The target was the ATP-dependent Clp protease adapter protein ClpS.

Target sequence: MGLMNSATLPRADEDVDTRRAPETPWQTVVWNDPVNLMSYVTHVFRTYFGFSAQRAESLMLAVHHEGHAVVAEGAREQMELHVHAMHDYGLSATVRKAPE

Starting nanobody, numbered sequentially along the chain: QVQLQESGGGLVQAGGSLRLSCAASGNISSDDIMGWYRQAPGKEREFVAGINWRGITIYADSVKGRFTISRDNAKNTVYLQMNSLKPEDTAVYYCAVFERRPDGIGPAASYWGQGTQVTVSS

The predicted pose of the binder on its target:
Amino acid sequence: MGLMNSATLPRADEDVDTRRAPETPWQTVVWNDPVNLMSYVTHVFRTYFGFSAQRAESLMLAVHHEGHAVVAEGAREQMELHVHAMHDYGLSATVRKAPE
Amino acid sequence: QVQLQESGGGLVQAGGSLRLSCAASGNISSDDIMGWYRQAPGKEREFVAGINWRGITIYADSVKGRFTISRDNAKNTVYLQMNSLKPEDTAVYYCAVFERRPDGIGPAASYWGQGTQVTVSS
Repeated sequence: MGLMNSATLPRADEDVDTRRAPETPWQTVVWNDPVNLMSYVTHVFRTYFGFSAQRAESLMLAVHHEGHAVVAEGAREQMELHVHAMHDYGLSATVRKAPE
Repeated sequence: QVQLQESGGGLVQAGGSLRLSCAASGNISSDDIMGWYRQAPGKEREFVAGINWRGITIYADSVKGRFTISRDNAKNTVYLQMNSLKPEDTAVYYCAVFERRPDGIGPAASYWGQGTQVTVSS
């Protein structure tokens, strides 16, 4: 039993508040791997995330030259969804907590 | 502001089927991403299925080929058809909607339903 003020509903995990605050951002990180062509990676970024050609290419170049790129940030569960999608496209991806 | 209500849960024997629905009220963008998550007793909430604004569907490996996610934008509703249910599918199932960011980065709201219990008996 937690303390509640008069304007506060019960804790979010008790079916009262349907919104979760976006204050603990997580990231989807795509990693370079030897299997995938640069043009294929760009295509996936455009197709799945809907990025512009310029942004997709910039992120792909980061994957290729820096070994990884952060392609999305937000709730952990949404980042996990993105990781599953990247794996379906044959890309290497993980979820991590955003650095402070 | 979005409010989500799941329905369609219940008790079913292994091998059976259930269809979950999640009705959204309030302002849902057609660009938002919708998904289903589940939480079994003593476990962390885990991803089950998602569908993005382009209709691309994503599934956890444990449910591929058995579960199907779909959305009806006219009714602001997402569905999860669950076939060939197993006892390990027993959990509270939660509907989620995630605000889309055009660049994929930055603060974004997530909205959650209250959950519906699915129990699969052997």

None of these binders was made or assayed, so all structures and binding effects are predictions.

The first variant carried Ser110→Trp in CDR3, where the serine had shared a backbone hydrogen bond with target Arg20. The mutation merited attention because it severely impaired predicted binding. No reliable pose emerged, possibly because the bulky indole did not fit so close to the target.

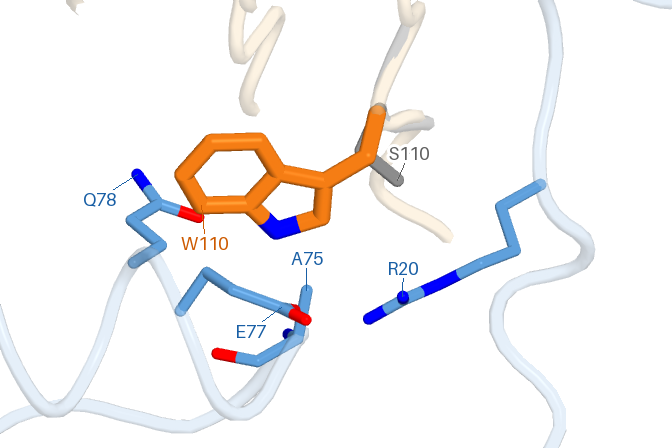
Ser110→Trp near target Arg20, Ala75, Glu77 and Gln78, with the old side chain gray, the new one orange and target residues blue. Dashes in these pictures mark polar contacts in a single prediction; the text goes by what most predictions agree on, which may be fewer bonds.

Ala108→Met lengthened a CDR3 side chain that had only grazed target Pro22. Here the mutation sharply lowered predicted binding, and the starting design remained the current lead. The complex could not be placed with confidence, suggesting that this part of the loop had little room for a long side chain.

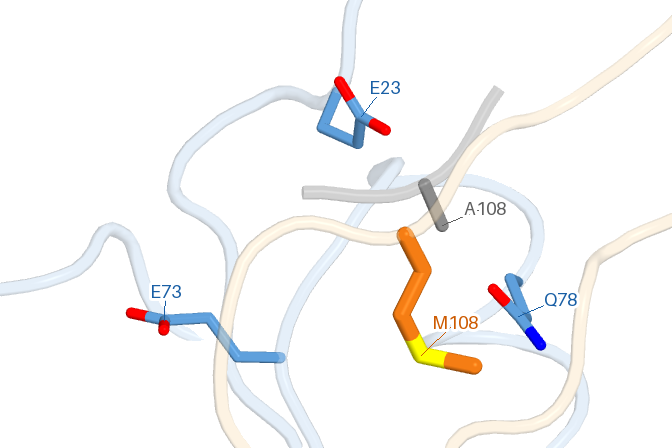
Ala108→Met with target Glu23, Glu73 and Gln78.

Asn52→Glu/Ser110→Thr altered a CDR2 residue that brushed target Tyr48 and the CDR3 serine bonded to target Arg20. Binding held about steady, per the model, and the pair was not retained. Glu52 made no consistent contact, while Thr110 lay lightly against target Arg19 and Ala75. The Arg20 hydrogen bond therefore appeared dispensable.

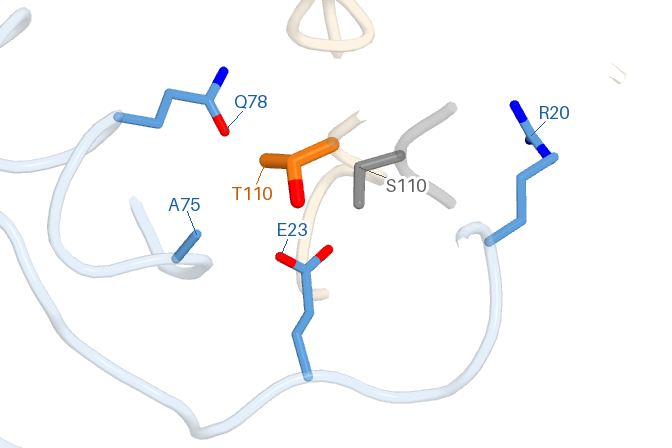
Ser110→Thr with target Arg20, Glu23, Ala75 and Gln78.

Gly50→Gln/Pro107→Asn/Tyr111→Met spanned two loops. CDR2 Gly50 had marginal contact with target Leu81; in CDR3, Pro107 skimmed target Pro22 and Tyr111 rested on target Arg19. The combination greatly impaired predicted binding and left no dependable pose. Crowding near the target's Leu81, a looser CDR3 and the loss of an aromatic ring were all possible causes, but could not be separated.

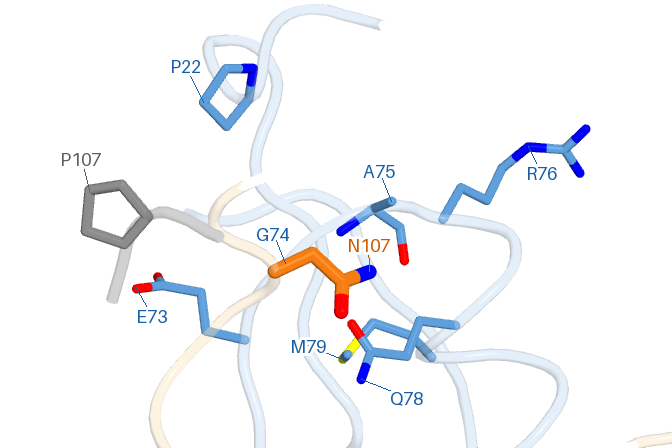
Pro107→Asn, overlaid on the lead's pose, with target Pro22, Glu73, Gly74 and Ala75.

Ile58→Leu/Gly106→Glu changed a CDR2 residue seated on the target helix at Leu81, His84 and Ala85, and a CDR3 glycine just reaching target Glu73. Here predicted binding fell steeply, and the binding mode became uncertain. Leucine branches further from the backbone than isoleucine and may have fitted the helix poorly, or the new carboxylate may have been repelled by the target's Glu73.

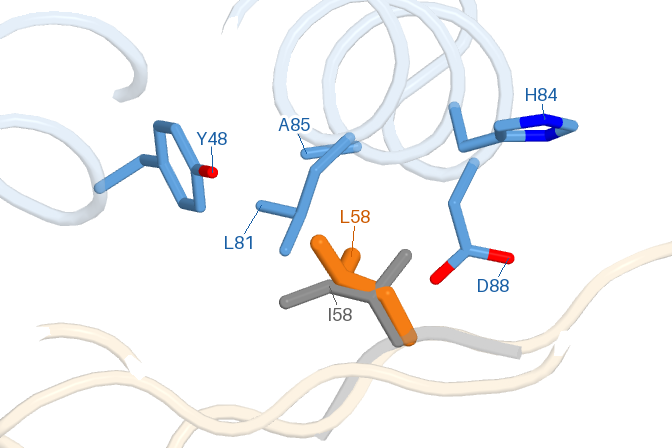
Ile58→Leu with target Tyr48, Leu81, His84, Ala85 and Asp88.

Ile58→Thr/Ser110→Pro replaced the same helix-facing isoleucine and the serine paired with target Arg20. Binding rose, per the model, and this variant became the current lead. Thr58 preserved the packing on target Leu81, His84 and Ala85, and added hydrogen bonds to the backbone of the latter two and to target Asp88. Pro110 lay against target Ala75. Threonine keeps the β-branch of isoleucine while supplying a hydroxyl, which plausibly suited this partly polar surface, although neither mutation was examined alone.

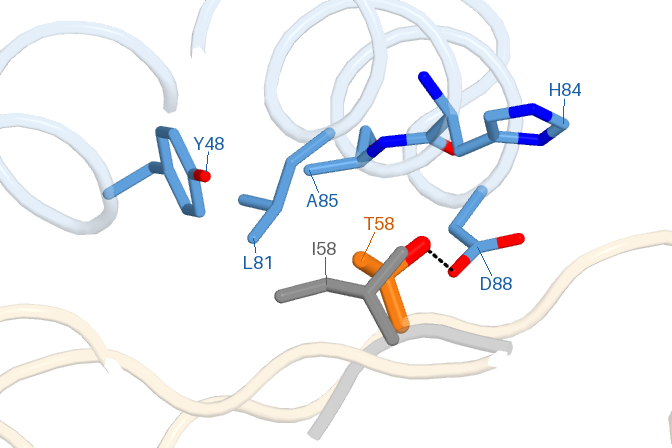
Ile58→Thr with target Tyr48, Leu81, His84, Ala85 and Asp88.

Tyr59→Trp/Ala109→Val enlarged a CDR2 residue at the fringe of target His84 and Asp88, and a CDR3 residue without persistent target contact. The pair heavily impaired predicted binding, yielding no credible pose. The sparse original contacts did not explain so large a loss.

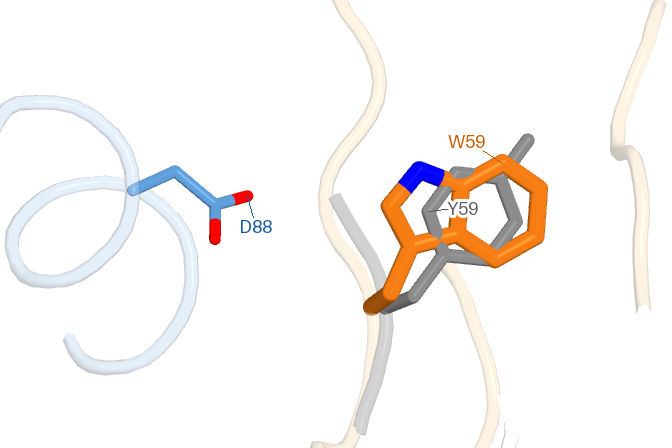
Tyr59→Trp, overlaid on the lead's pose, with target Asp88.

Ala109→Leu changed only that CDR3 alanine, which had no regular partner on the target. Here the mutation markedly lowered predicted binding, with no well-defined complex. Since no direct contact was at stake, the added bulk may have disturbed the loop conformation of this particular lead.

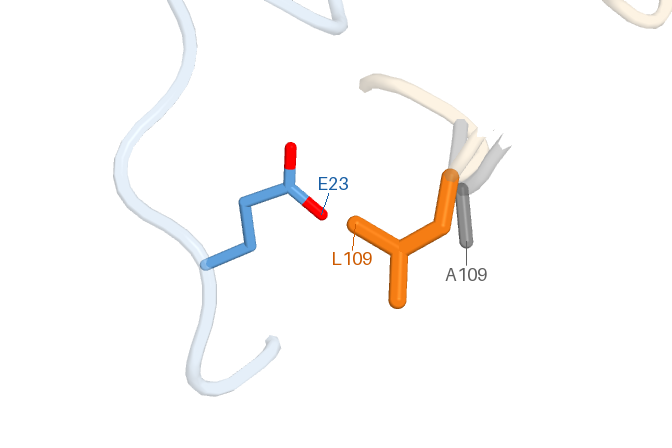
Ala109→Leu, overlaid on the lead's pose, with target Glu23.

Thr58→Gln/Glu99→Tyr replaced the CDR2 threonine bonded to target His84, Ala85 and Asp88, and a CDR3 glutamate that grazed target Gln78. Binding dropped sharply, per the model, and no trustworthy pose remained. Glutamine, like leucine, lacks a β-branch, so the result was consistent with a preference for that shape at binder position 58, though Tyr99 could also have been responsible.

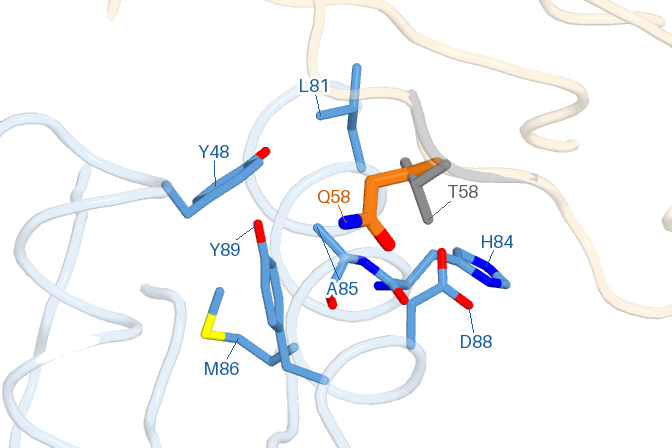
Thr58→Gln, overlaid on the lead's pose, with target Leu81, His84, Ala85 and Asp88.

Arg100→Ala truncated a CDR3 arginine that, in the current lead, only brushed target Phe49 and Gly50. The mutation left predicted binding essentially unmoved and was not carried forward. Ala100 had no stable contact, implying that the arginine contributed little in this pose.

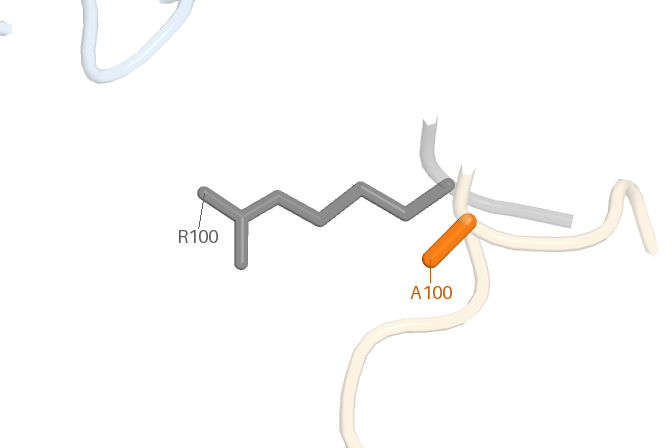
Arg100→Ala, with the lead overlaid on the variant's pose and no target residue near enough to be drawn.

Ile56→Asp/Tyr59→Phe/Pro110→Glu removed CDR2 Ile56 from target Thr47 and Tyr48, took the hydroxyl from a tyrosine bordering target His84 and Asp88, and replaced the CDR3 proline on target Ala75. Here predicted binding was greatly reduced, and the pose was unresolved. Two nonpolar contacts had been exchanged for carboxylates, which are costly to bury and may have been unwelcome on an acidic target; the individual contributions were unknown.

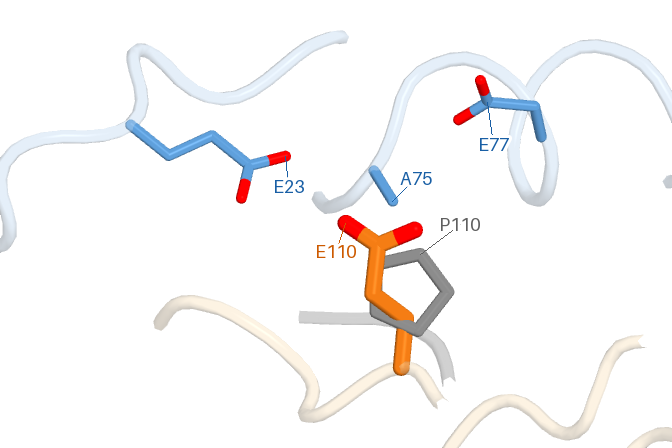
Pro110→Glu, overlaid on the lead's pose, with target Glu23, Ala75 and Glu77.

Gly50→Trp/Ala108→Leu/Ala109→Leu enlarged three small binder residues. The CDR2 glycine lay at the edge of target Leu81, Ala108 skimmed target Gly74 and Ala75, and Ala109 had no lasting contact. Binding fell steeply, per the model, without a convincing pose. Crowding was plausible, but Ala109→Leu alone had produced a similar loss in this lead, so little could be concluded about the other two.

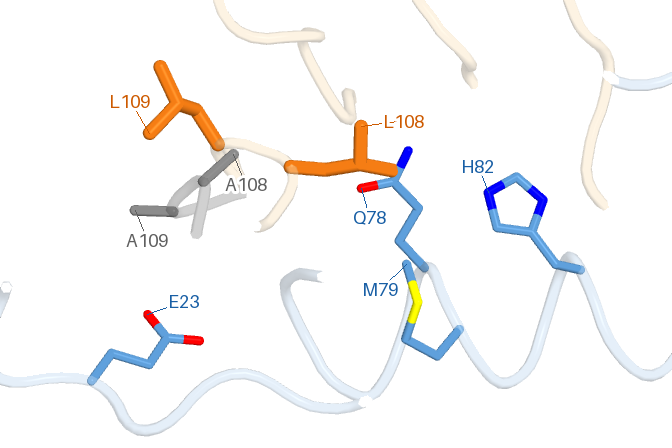
Ala108→Leu/Ala109→Leu, overlaid on the lead's pose, with target Glu23, Gln78, Met79 and His82.

Gly104→Arg added a long, charged side chain to a CDR3 residue whose backbone was hydrogen-bonded to that of target Glu73. The mutation impaired predicted binding and was set aside. Arg104 formed no steady contact, even with that glutamate, and the pose shifted, bringing binder Pro107 onto target Gly74. The backbone pairing had probably relied on the small size or flexibility of glycine.

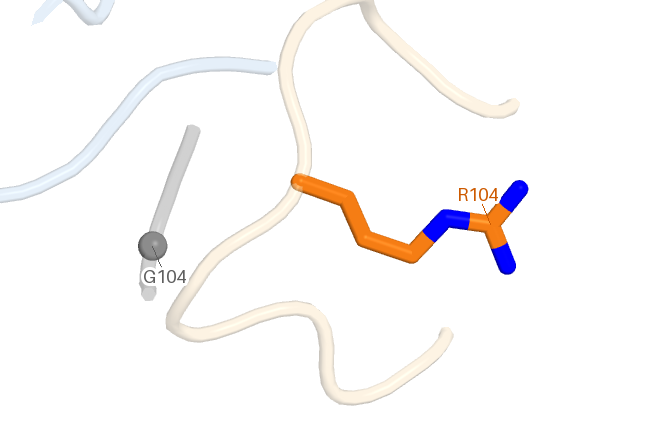
Gly104→Arg, with the lead overlaid on the variant's pose and no target residue within drawing range.

Thr57→Ile/Pro110→Ser changed a CDR2 residue in slight contact with target Asp88 and restored serine where the CDR3 proline had rested on target Ala75. Here the pair raised predicted binding and became the current lead. Ile57 still only grazed target Asp88, and Ser110 brushed target Arg19. As the pose moved, binder Ile33 and Thr58 lost their packing on target Leu81, and Thr58 lost its bond to the backbone of target His84. These contacts did not account for the gain, but Pro110 was evidently not essential.

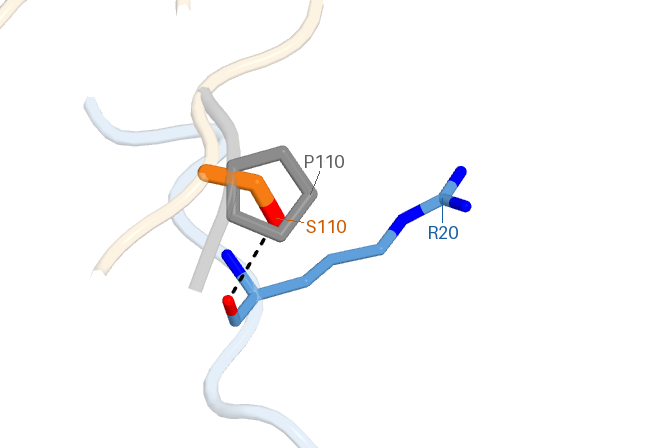
Pro110→Ser, with the preceding lead overlaid on the variant's pose, near target Arg20.

Ala108→Gly removed a CDR3 methyl group that by then made no consistent target contact. Binding rose, per the model, and the variant was adopted as the current lead. Gly108 likewise stayed clear of the target, but the nanobody repositioned: its Ile33 packed on target Gln78, its Asn52 on target Tyr48, and its Trp53 bonded to the backbone of target Phe49. A salt bridge between binder Glu44 and target Arg76 was lost. A smaller, more flexible residue may have let the loop settle, consistent with the predicted losses when methionine or leucine occupied this position.

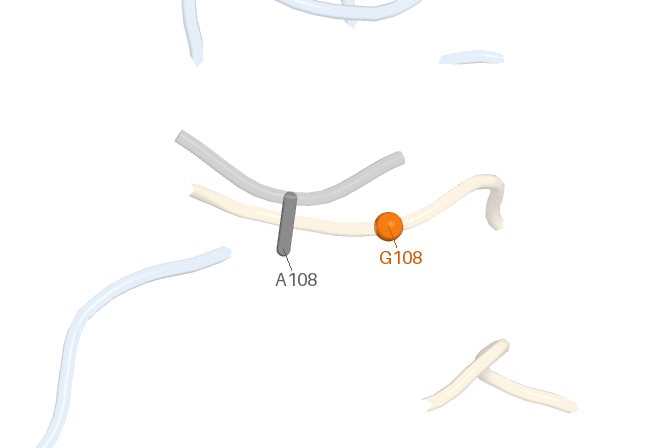
Ala108→Gly, with no target residue close enough to be shown.

Trp53→Gly/Ala109→Leu/Tyr111→Trp removed a CDR2 tryptophan that packed on target Phe49 and His82 and bonded to the Phe49 backbone, and enlarged two CDR3 residues then lacking stable contacts. The combination improved predicted binding and became the current lead. None of the new residues engaged the target steadily. Instead, the pose shifted so that binder Arg100 bonded to the backbone of target Phe49 and Gly50, and binder Asp103 to that of target Ser52, while binder Ile33, Asn52 and Thr58 gave up packing on target Gln78, Tyr48 and Leu81, respectively. Removing the indole may have opened this target loop to CDR3, although no mutation could be credited individually. The tolerance of Leu109 indicated that its earlier effect depended on the surrounding sequence.

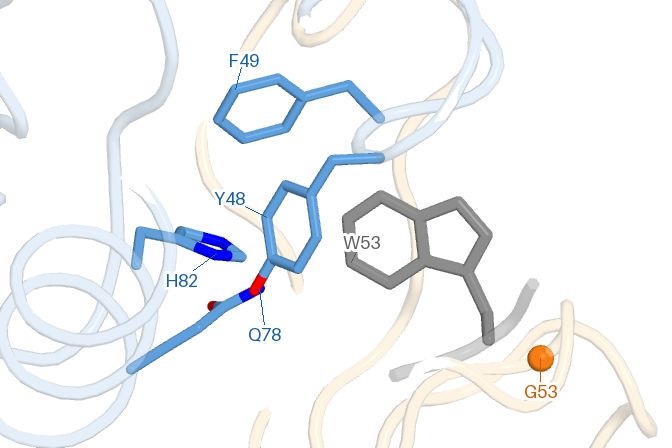
Trp53→Gly with target Tyr48, Phe49, Gln78 and His82.

Phe98→Thr/Trp111→Tyr replaced a CDR3 ring lying on target Glu77 and Gln78 and reverted a residue with no persistent contact. Here predicted binding fell sharply, no secure pose was found, and the lead stood. Because earlier leads had accommodated Tyr111, the likelier cause was the loss of Phe98, whose ring could cover the aliphatic parts of both target side chains as threonine could not.

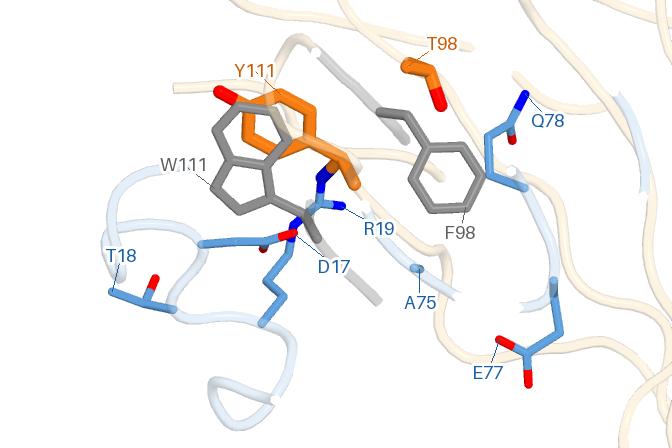
Phe98→Thr/Trp111→Tyr with target Arg19, Ala75, Glu77 and Gln78.

Arg54→His/Ile56→Ala shortened two CDR2 residues. Arg54 had bonded to the backbone of target Thr47 and Tyr48 and lain across target Phe49 and Gly50, while Ile56 packed on target Thr47 and Tyr48. Binding dropped, per the model, and the pair was not kept. His54 only skimmed target Thr47, Tyr48 and Gly50, and Ala56 retained only target Tyr48. Histidine probably lacked the reach to donate hydrogen bonds to the carbonyls at the helix end, and alanine offered less surface for packing.

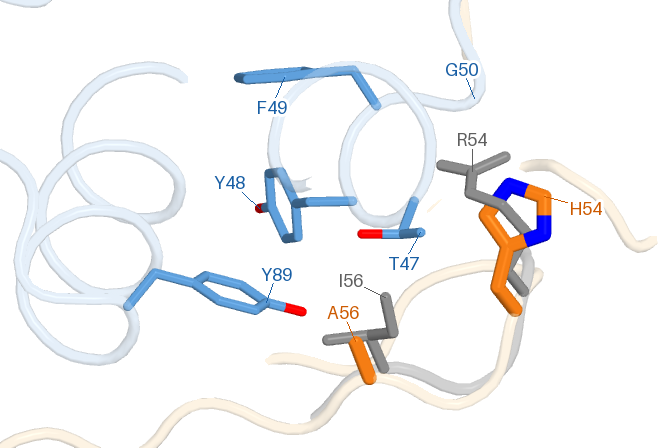
Arg54→His/Ile56→Ala with target Thr47, Tyr48, Phe49 and Gly50.

The best design overall carried Trp53→Gly/Thr57→Ile/Ile58→Thr/Ala108→Gly/Ala109→Leu/Tyr111→Trp. It was predicted to bind far better than the starting nanobody, with a confidently modelled interface.

Final sequence: QVQLQESGGGLVQAGGSLRLSCAASGNISSDDIMGWYRQAPGKEREFVAGINGRGIITYADSVKGRFTISRDNAKNTVYLQMNSLKPEDTAVYYCAVFERRPDGIGPGLSWWGQGTQVTVSS

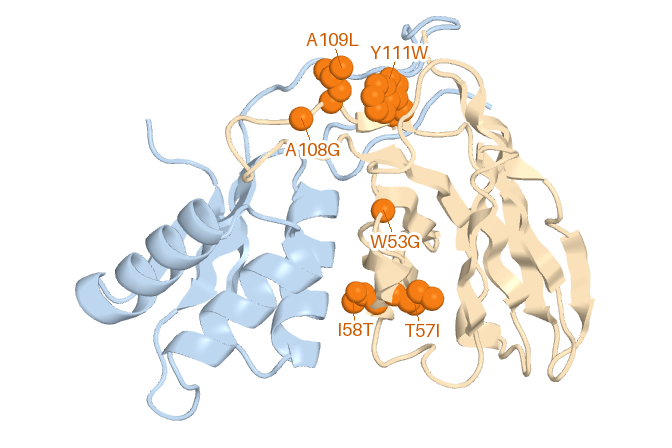
The final complex, with the target pale blue, the binder pale orange and side chains differing from the start as orange spheres.

Taken together, the predictions favored aromatic and compact side chains against the target helix spanning Glu77 to Asp88. Binder Tyr37, Phe98 and Trp112 surrounded target Glu77, with Tyr37 also bonding to its backbone and Phe98 reaching target Gln78. Framework Phe47 covered target Leu81 and His84, the small, β-branched Thr58 sat on target His84 and Ala85, and framework Lys64 formed a salt bridge with target Asp88.

Along the target segment from Thr47 to Arg55, the predictions favored polar groups able to reach exposed backbone. Binder Asn52 and Arg54 bonded around target Thr47 and Tyr48, supported by the hydrophobic Ile56. Binder Arg100, dispensable in an earlier pose, bonded to target Phe49 and Gly50, and binder Asp103 engaged target Ser52 and Arg55. Nearby, binder Pro107 packed on target Glu73.

Glycine was favored at binder position 108, preferred to arginine at 104, and present at 53 in the best design. The predictions argued against tryptophan at binder position 110 and, less certainly because mutations were combined, against enlarging binder Gly50, placing leucine or glutamine at 58, introducing carboxylates at 56, 106 or 110, shortening Arg54 and Ile56, or giving up the Phe98 ring. Several gains came with a change of pose and no new contact at the mutated site, so each substitution was best judged in the sequence that carried it.